The target is a toprim domain-containing protein from Lentilactobacillus hilgardii, and the sequence here may be just one domain of it.

Target sequence: MLGEPINIYFFESPIDSLSYLSLNQSLKDSWLVSLEGGNIQKIGVFLENALRELKPKGKVLSSINICFDRDQAGEKFLDQTIRMYEGTKITFTDKRPKPIEGKTKTDWNDILKEEKNRKKNITL

Starting design, a 63-residue minibinder: MIEKELSKIVEKNKGVRLEKDGDDKVAFIIPINPEVLKKFKPFFDDDPEEILKILLKAVKELQ

In silico complex, binder last:
Amino acid sequence: MLGEPINIYFFESPIDSLSYLSLNQSLKDSWLVSLEGGNIQKIGVFLENALRELKPKGKVLSSINICFDRDQAGEKFLDQTIRMYEGTKITFTDKRPKPIEGKTKTDWNDILKEEKNRKKNITL
Amino acid sequence: MIEKELSKIVEKNKGVRLEKDGDDKVAFIIPINPEVLKKFKPFFDDDPEEILKILLKAVKELQ
Repeated sequence: MLGEPINIYFFESPIDSLSYLSLNQSLKDSWLVSLEGGNIQKIGVFLENALRELKPKGKVLSSINICFDRDQAGEKFLDQTIRMYEGTKITFTDKRPKPIEGKTKTDWNDILKEEKNRKKNITL
Repeated sequence: MIEKELSKIVEKNKGVRLEKDGDDKVAFIIPINPEVLKKFKPFFDDDPEEILKILLKAVKELQ
């Protein structure tokens, strides 16, 4: 049984999507979609593909999650994506990783590394 | 072996795929539900870069 795209998550790289999956082990029916280099022009393609898969089954797209890096470029990509769909009924949830103190940028792999490091220190 | 187990996941979940456009831009898609997630759980303690390398190799061999 394949995951249905009731929820869609967009990432800048596949490593971030695997890191997010490792950190969120209770995900429901979803597509994790990694766009090379923040290529937000492809977001519409995958939204259409998801709707094409869901509509014959009488299902709806429930959430659209933007999981770009927490940095200046990721903020710009999120803002551009929101503006691209301004005036539509499409809304995006900001799921970018929380900043790490002392770092100028954070991706989901950075969050995973921090979490694994904390687990090692706690169990020692 | 990790490679054999990841190849089975990709084989049984053909929605895991690479999509390319004419400029070599790539999108990687992982369809997930609770059953597929259970199959990934044994690999979460491993290095995600190594898991990705193996997963991409398996996907390319099936496409």

The site centres on a target strand running from Ser30 to Ser34 and the helix carrying Pro14, Ile15, Leu18 and Leu21. The binder's second strand pairs with that strand through backbone hydrogen bonds, while its second and third helices cover the target helix. All structures and binding effects here are predictions from modelled interfaces, not measurements.

## Mutant 1

The p.Arg17Tyr + p.Leu55Asp mutant looks, in prediction, like a far worse binder than the starting design, which remains the parent sequence. Binder Arg17 only grazes target Trp31, whereas binder Leu55 rests against target Leu18. The mutant cannot be placed reliably, but a charge beside that hydrophobic leucine is a plausible cause.

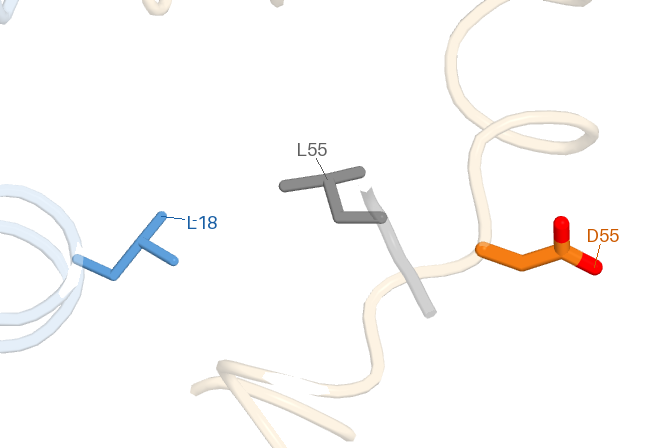
Binder swap p.Leu55Asp beside target Leu18, with the old side chain gray, the new one orange and target residues blue. Here and below, any dashes link polar atoms that lie close in one sampled model; the discussion ignores those that don't recur across predictions.

## Mutant 2

With p.Ile30Gln + p.Lys41His, modelled binding is probably far worse, and no dependable complex emerges. In the parent sequence, Ile30 meets target Leu18 and pairs its backbone with target Leu32, while Lys41 hardly reaches target Gln25. A polar amide may be poorly accommodated in the middle of the paired strand.

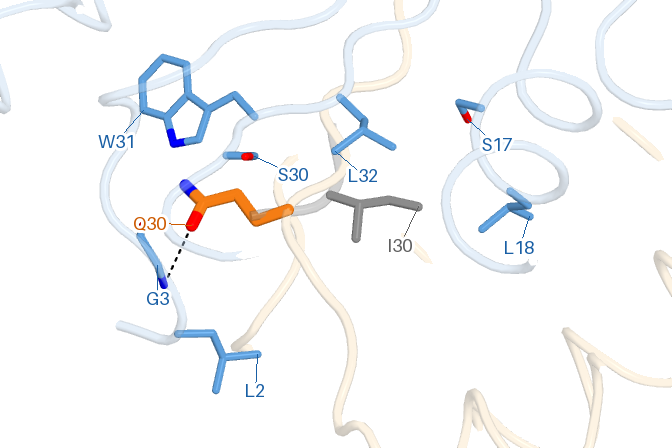
Binder swap p.Ile30Gln, with target Ser17, Leu18, Trp31 and Leu32 among the residues drawn.

## Mutant 3

For p.Glu19Tyr + p.Leu52Asn, the predicted verdict is much worsened binding. Binder Glu19 lies against target Phe46, and binder Leu52 covers target Pro14, Ile15 and Leu18. The mutant's placement is uncertain. Small, polar asparagine probably covers that nonpolar patch poorly, though the tyrosine may also contribute.

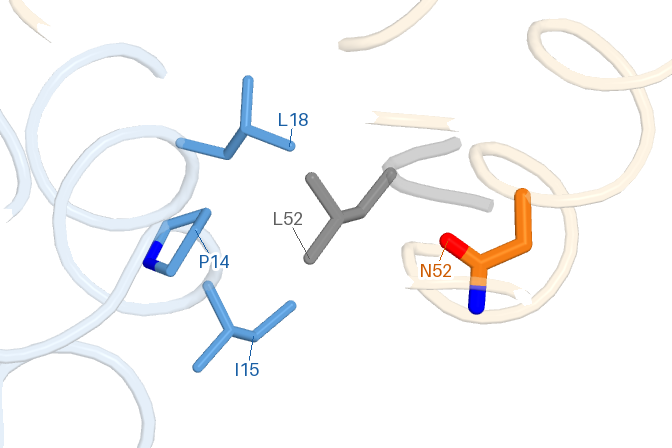
Binder swap p.Leu52Asn, overlaid on the parent sequence's pose, with target Pro14, Ile15 and Leu18.

## Mutant 4

The p.Arg17Gln + p.Ile30Met mutant models as a far worse binder than the parent sequence. Binder Met30 keeps the backbone pairing and the contact with target Leu18, and adds packing against target Ser17 and Leu32. Binder Gln17 skims target Met1 instead of Trp31. These contacts do not explain the drop, although losing isoleucine's strand-favoring branched shape might.

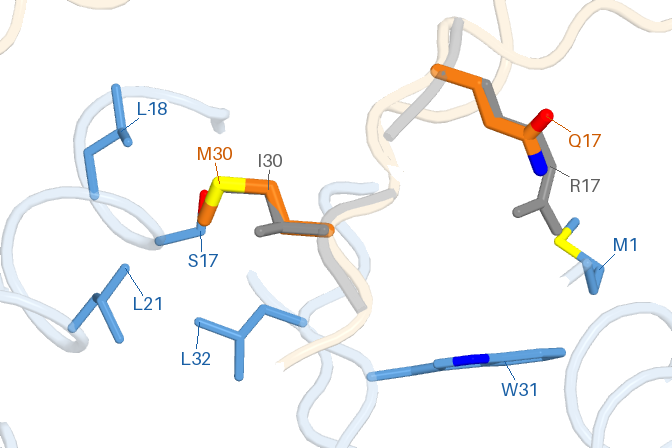
Binder swaps p.Ile30Met and p.Arg17Gln, with target Met1, Ser17, Leu18, Leu21, Trp31 and Leu32.

## Mutant 5

The pair p.Asn33His + p.Leu52Met is expected to give a worse binder and is not kept. Binder Met52 touches the same target residues as the leucine. Binder His33 leans on target Leu2 but gives up asparagine's hydrogen bonds to the target backbone at Met1 and Leu2, and its contacts with target Gly3 and Asp29. The ring may be too bulky for this end of the strand.

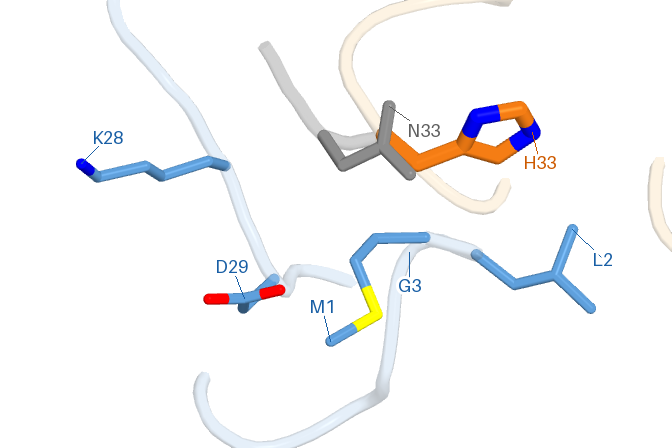
Binder swap p.Asn33His near target Met1, Leu2, Gly3, Lys28 and Asp29.

## Mutant 6

The computed verdict on p.Lys25Gln + p.Asp45Thr is sharply worsened binding, with no trustworthy placement. Binder Lys25 and Asp45 only brush target Glu36 and Lys116, respectively, so direct contacts explain little. Each swap does remove a charge near an opposite one, which could matter.

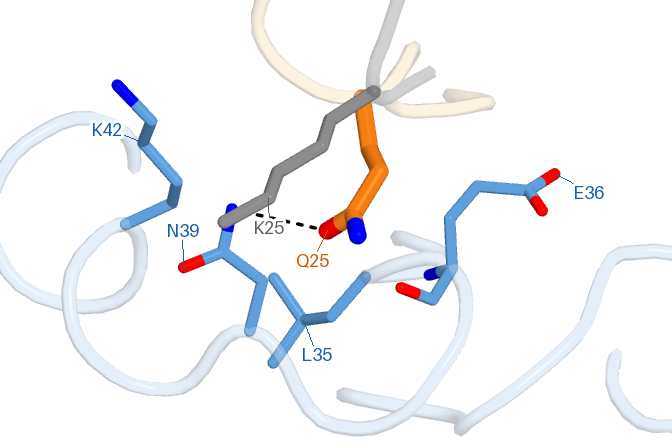
Binder swap p.Lys25Gln near target Leu35, Glu36, Asn39 and Lys42.

## Mutant 7

The p.Ile32Leu + p.Phe44Tyr mutant looks far worse than the parent sequence in the model, which finds no convincing complex. Binder Ile32 contacts target Leu21 and Leu32 and pairs with target Ser30. Binder Phe44 sits against target Leu21, Ser22 and Gln25. Both swaps are conservative, so the fit around target Leu21 may leave little room for altered branching or an added hydroxyl.

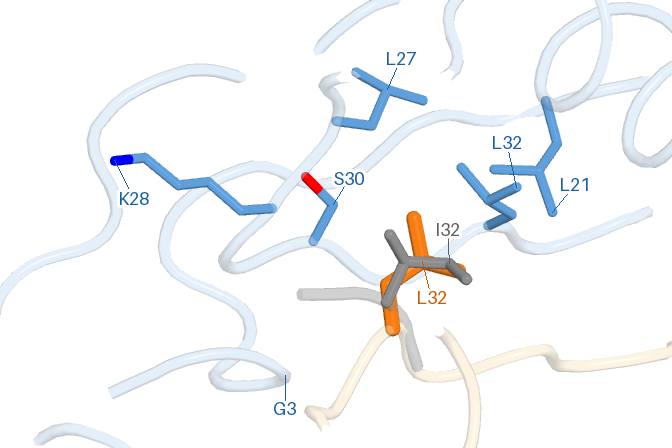
Binder swap p.Ile32Leu, with target Leu21, Leu27, Ser30 and Leu32 among the residues drawn.

## Mutant 8

By prediction, p.Pro31Met + p.Leu52Tyr is probably a better binder, and it becomes the parent sequence. Binder Met31 keeps proline's contacts with target Gly3 and Trp31. Binder Tyr52 still covers target Pro14 and Ile15 but leaves Leu18, and some peripheral contacts disappear, so contacts alone do not explain the gain. Removing proline may relax the strand, or the aromatic ring may sit well against target Pro14; neither swap is isolated.

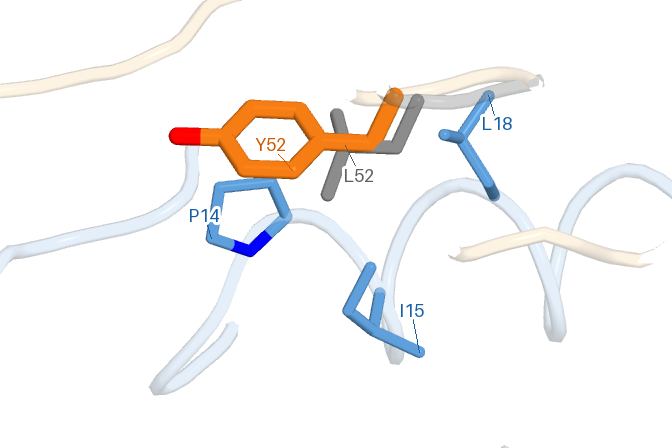
Binder swap p.Leu52Tyr beside target Pro14, Ile15 and Leu18.

## Mutant 9

For p.Asn13Gly + p.Phe28His, predicted binding worsens greatly and no reliable pose is found. Binder Asn13 is by now marginal against target Leu2, but binder Phe28 meets target Pro14 and pairs with target Ser34. Histidine offers the proline a more polar ring, and glycine may loosen the binder's first helix.

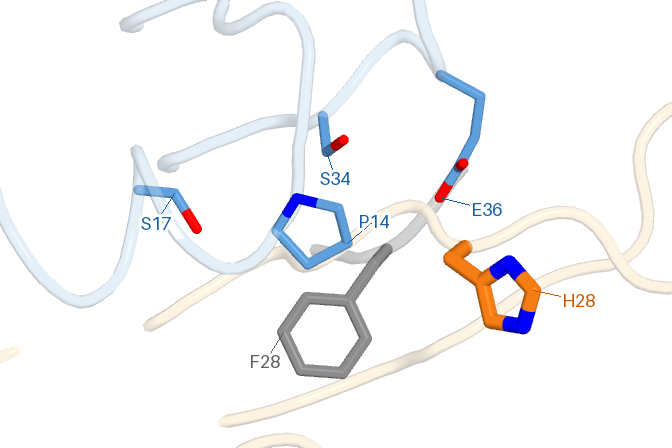
Binder swap p.Phe28His near target Pro14, Ser17, Ser34 and Glu36.

## Mutant 10

The p.Phe28Tyr + p.Phe44Tyr mutant is modelled as a far worse binder than the parent sequence, without a credible placement. The binder's original rings face target Pro14 and the target's Leu21, Ser22 and Gln25, respectively. Each swap adds only a hydroxyl, suggesting that at least one site lacks room or a hydrogen-bond partner for it.

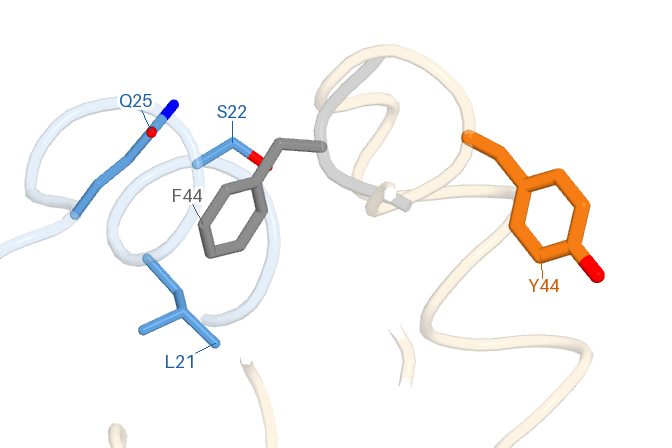
Binder swap p.Phe44Tyr, overlaid on the parent sequence's pose, with target Leu21, Ser22 and Gln25.

## Mutant 11

The pair p.Val26Thr + p.Asn33Thr is expected to bind better and is carried forward as the parent sequence. Binder Thr26 retains a backbone hydrogen bond to target Glu36 but loses valine's contact with target Lys42. Binder Thr33 only grazes target Gly3, which the asparagine packed against, and Asp29. Elsewhere, binder Asp21 gains a hydrogen bond to target Asn39 and contact with Lys42, and binder Lys25 reaches Asn39. Threonine suits strands and polar surroundings, so the gain may come indirectly from better seating of this edge.

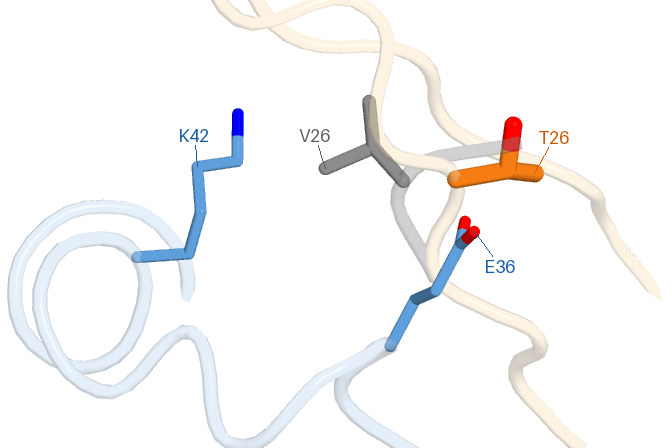
Binder swap p.Val26Thr beside target Glu36 and Lys42.

## Mutant 12

The modelled verdict on p.Asp21Ile + p.Ile29Leu is worsened binding. Binder Ile21 touches target Lys42 and Val45 but cannot make aspartate's hydrogen bond to target Asn39. Binder Leu29 keeps target Trp31 and Phe46 but loses Val33. The bond from binder Thr26 to target Glu36 also goes, as does binder Ala27's contact with target Phe46, suggesting a poorer fit along the strand.

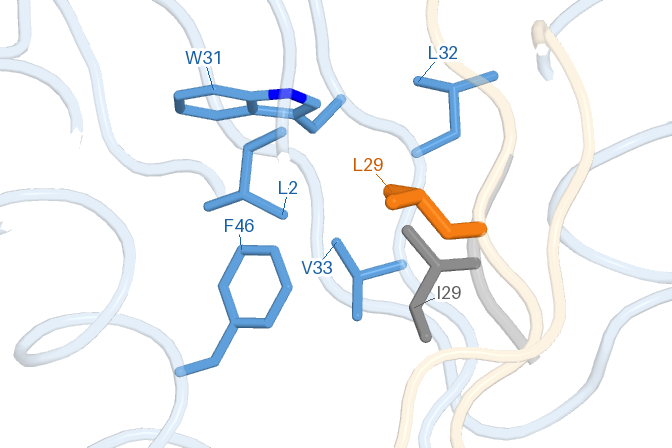
Binder swap p.Ile29Leu with target Leu2, Trp31, Leu32, Val33 and Phe46.

## Mutant 13

In prediction, p.Arg17Leu + p.Leu37Arg looks like a far worse binder than the parent sequence. Binder position 17 has no lasting target contact before or after. Binder Arg37 trades leucine's packing against target Gln25 and Ser26 for a hydrogen bond to the backbone of target Leu27. Binder Asp21 and Lys25 also let go of target Asn39, so the new bond may come at the expense of the overall fit.

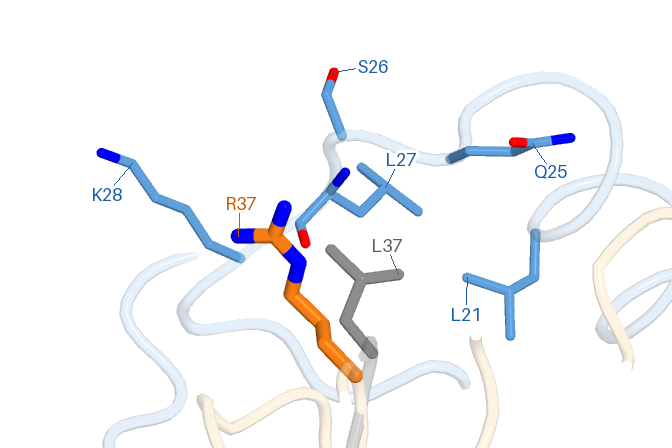
Binder swap p.Leu37Arg near target Leu21, Gln25, Ser26, Leu27 and Lys28.

## Mutant 14

The computed effect of p.Phe44Leu + p.Asp46Asn is probably neutral, and the parent sequence stays. Binder Leu44 preserves the contacts with target Leu21, Ser22 and Gln25 and adds a backbone hydrogen bond to Ser22, suggesting that aromaticity is dispensable here. Binder Asn46 loses the backbone bond to target Lys116. New salt bridges, from binder Arg17 to target Glu53 and binder Asp23 to target Lys42, may offset that and the lost contacts with target Asn39.

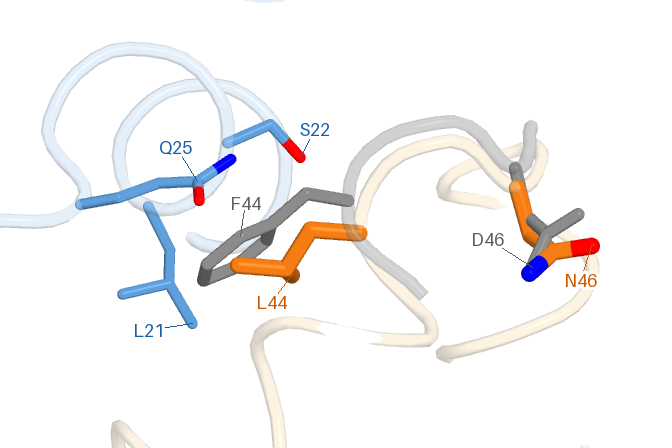
Binder swaps p.Phe44Leu and p.Asp46Asn, with target Leu21, Ser22 and Gln25.

## Mutant 15

With p.Ile29Leu + p.Asp45Gly, predicted binding is much worse and the complex is too uncertain to read. In the parent sequence, Ile29 fits against target Trp31, Val33 and Phe46, and the backbone of Asp45 bonds to target Lys116. Leucine may again fit poorly, while glycine removes a charge and could loosen the loop.

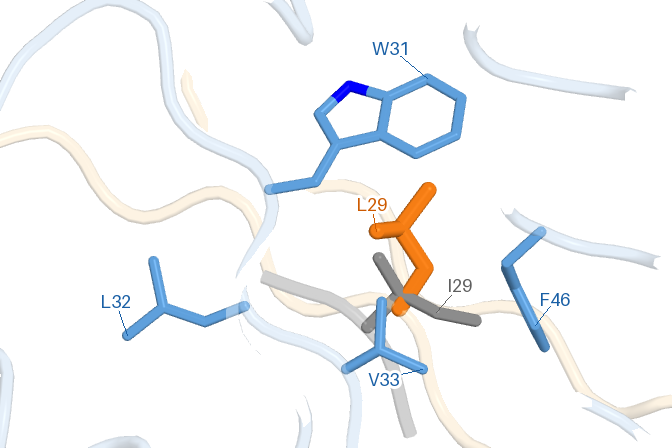
Binder swap p.Ile29Leu with target Trp31, Leu32, Val33 and Phe46.

## Mutant 16

The p.Asp21Glu + p.Leu37Arg mutant models as a far worse binder than the parent sequence. Binder Glu21 loses target Asn39 and Lys42 and only skims Val45, suggesting that length matters even when charge is kept. Binder Arg37 again bonds to the backbone of target Leu27, keeping contact with Ser26 but not Gln25. A salt bridge appears between binder Arg17 and target Glu53, but binder Thr26 releases target Glu36.

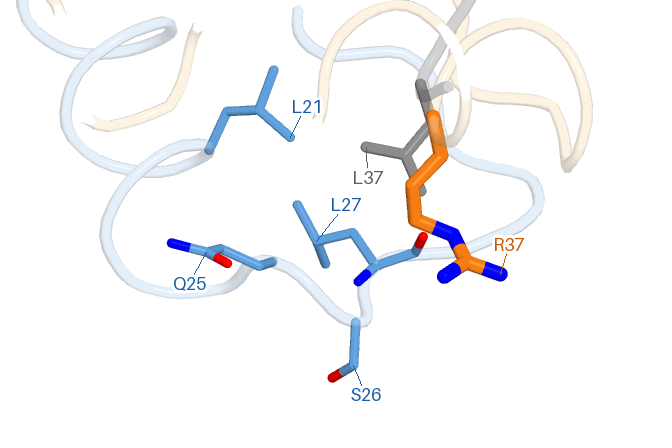
Binder swap p.Leu37Arg near target Leu21, Gln25, Ser26 and Leu27.

## What the predictions favor

The best design is mutant 11, carrying p.Val26Thr + p.Pro31Met + p.Asn33Thr + p.Leu52Tyr. It is predicted to bind far better than the starting design, with a confidently modelled interface.

Final sequence: MIEKELSKIVEKNKGVRLEKDGDDKTAFIIMITPEVLKKFKPFFDDDPEEIYKILLKAVKELQ

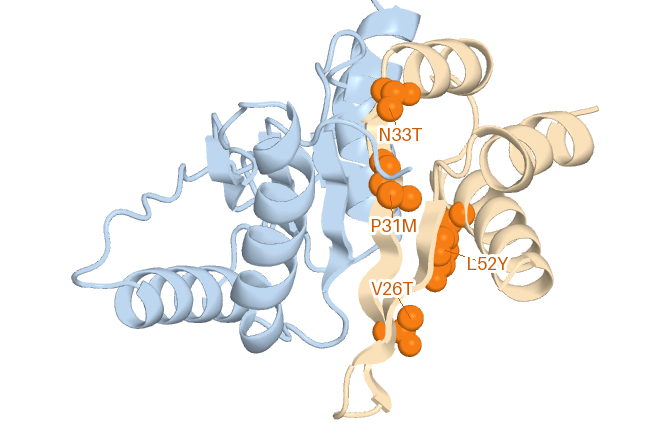
The whole final complex, with the target pale blue, the binder pale orange and side chains that differ from the start as orange spheres.

The predictions favor a binder strand whose Phe28, Ile30 and Ile32 pair with target Ser34, Leu32 and Ser30, with branched Ile29 against target Trp31, Val33 and Phe46. Methionine at binder position 31 and threonines at 26 and 33 suit this strand. Over the target helix, they favor largely nonpolar cover: Tyr52 on target Pro14 and Ile15, Phe40 and Leu55 on target Leu18, and phenylalanine or leucine at 44 on target Leu21. At the rim, they favor short, acidic Asp21 by target Asn39 and Lys42, Leu37 by target Gln25 and Ser26, and the Asp45 loop by target Lys116.

Swaps always come in pairs, so individual blame is inferred. The clearest things to avoid in the binder are Leu29, Arg37 and Tyr44, each predicted to do worse with two different partners. Small polar side chains at 52 or 55 also appear unfavorable, as does replacing Arg17, Asp21, Phe28, Ile30 or Asp45.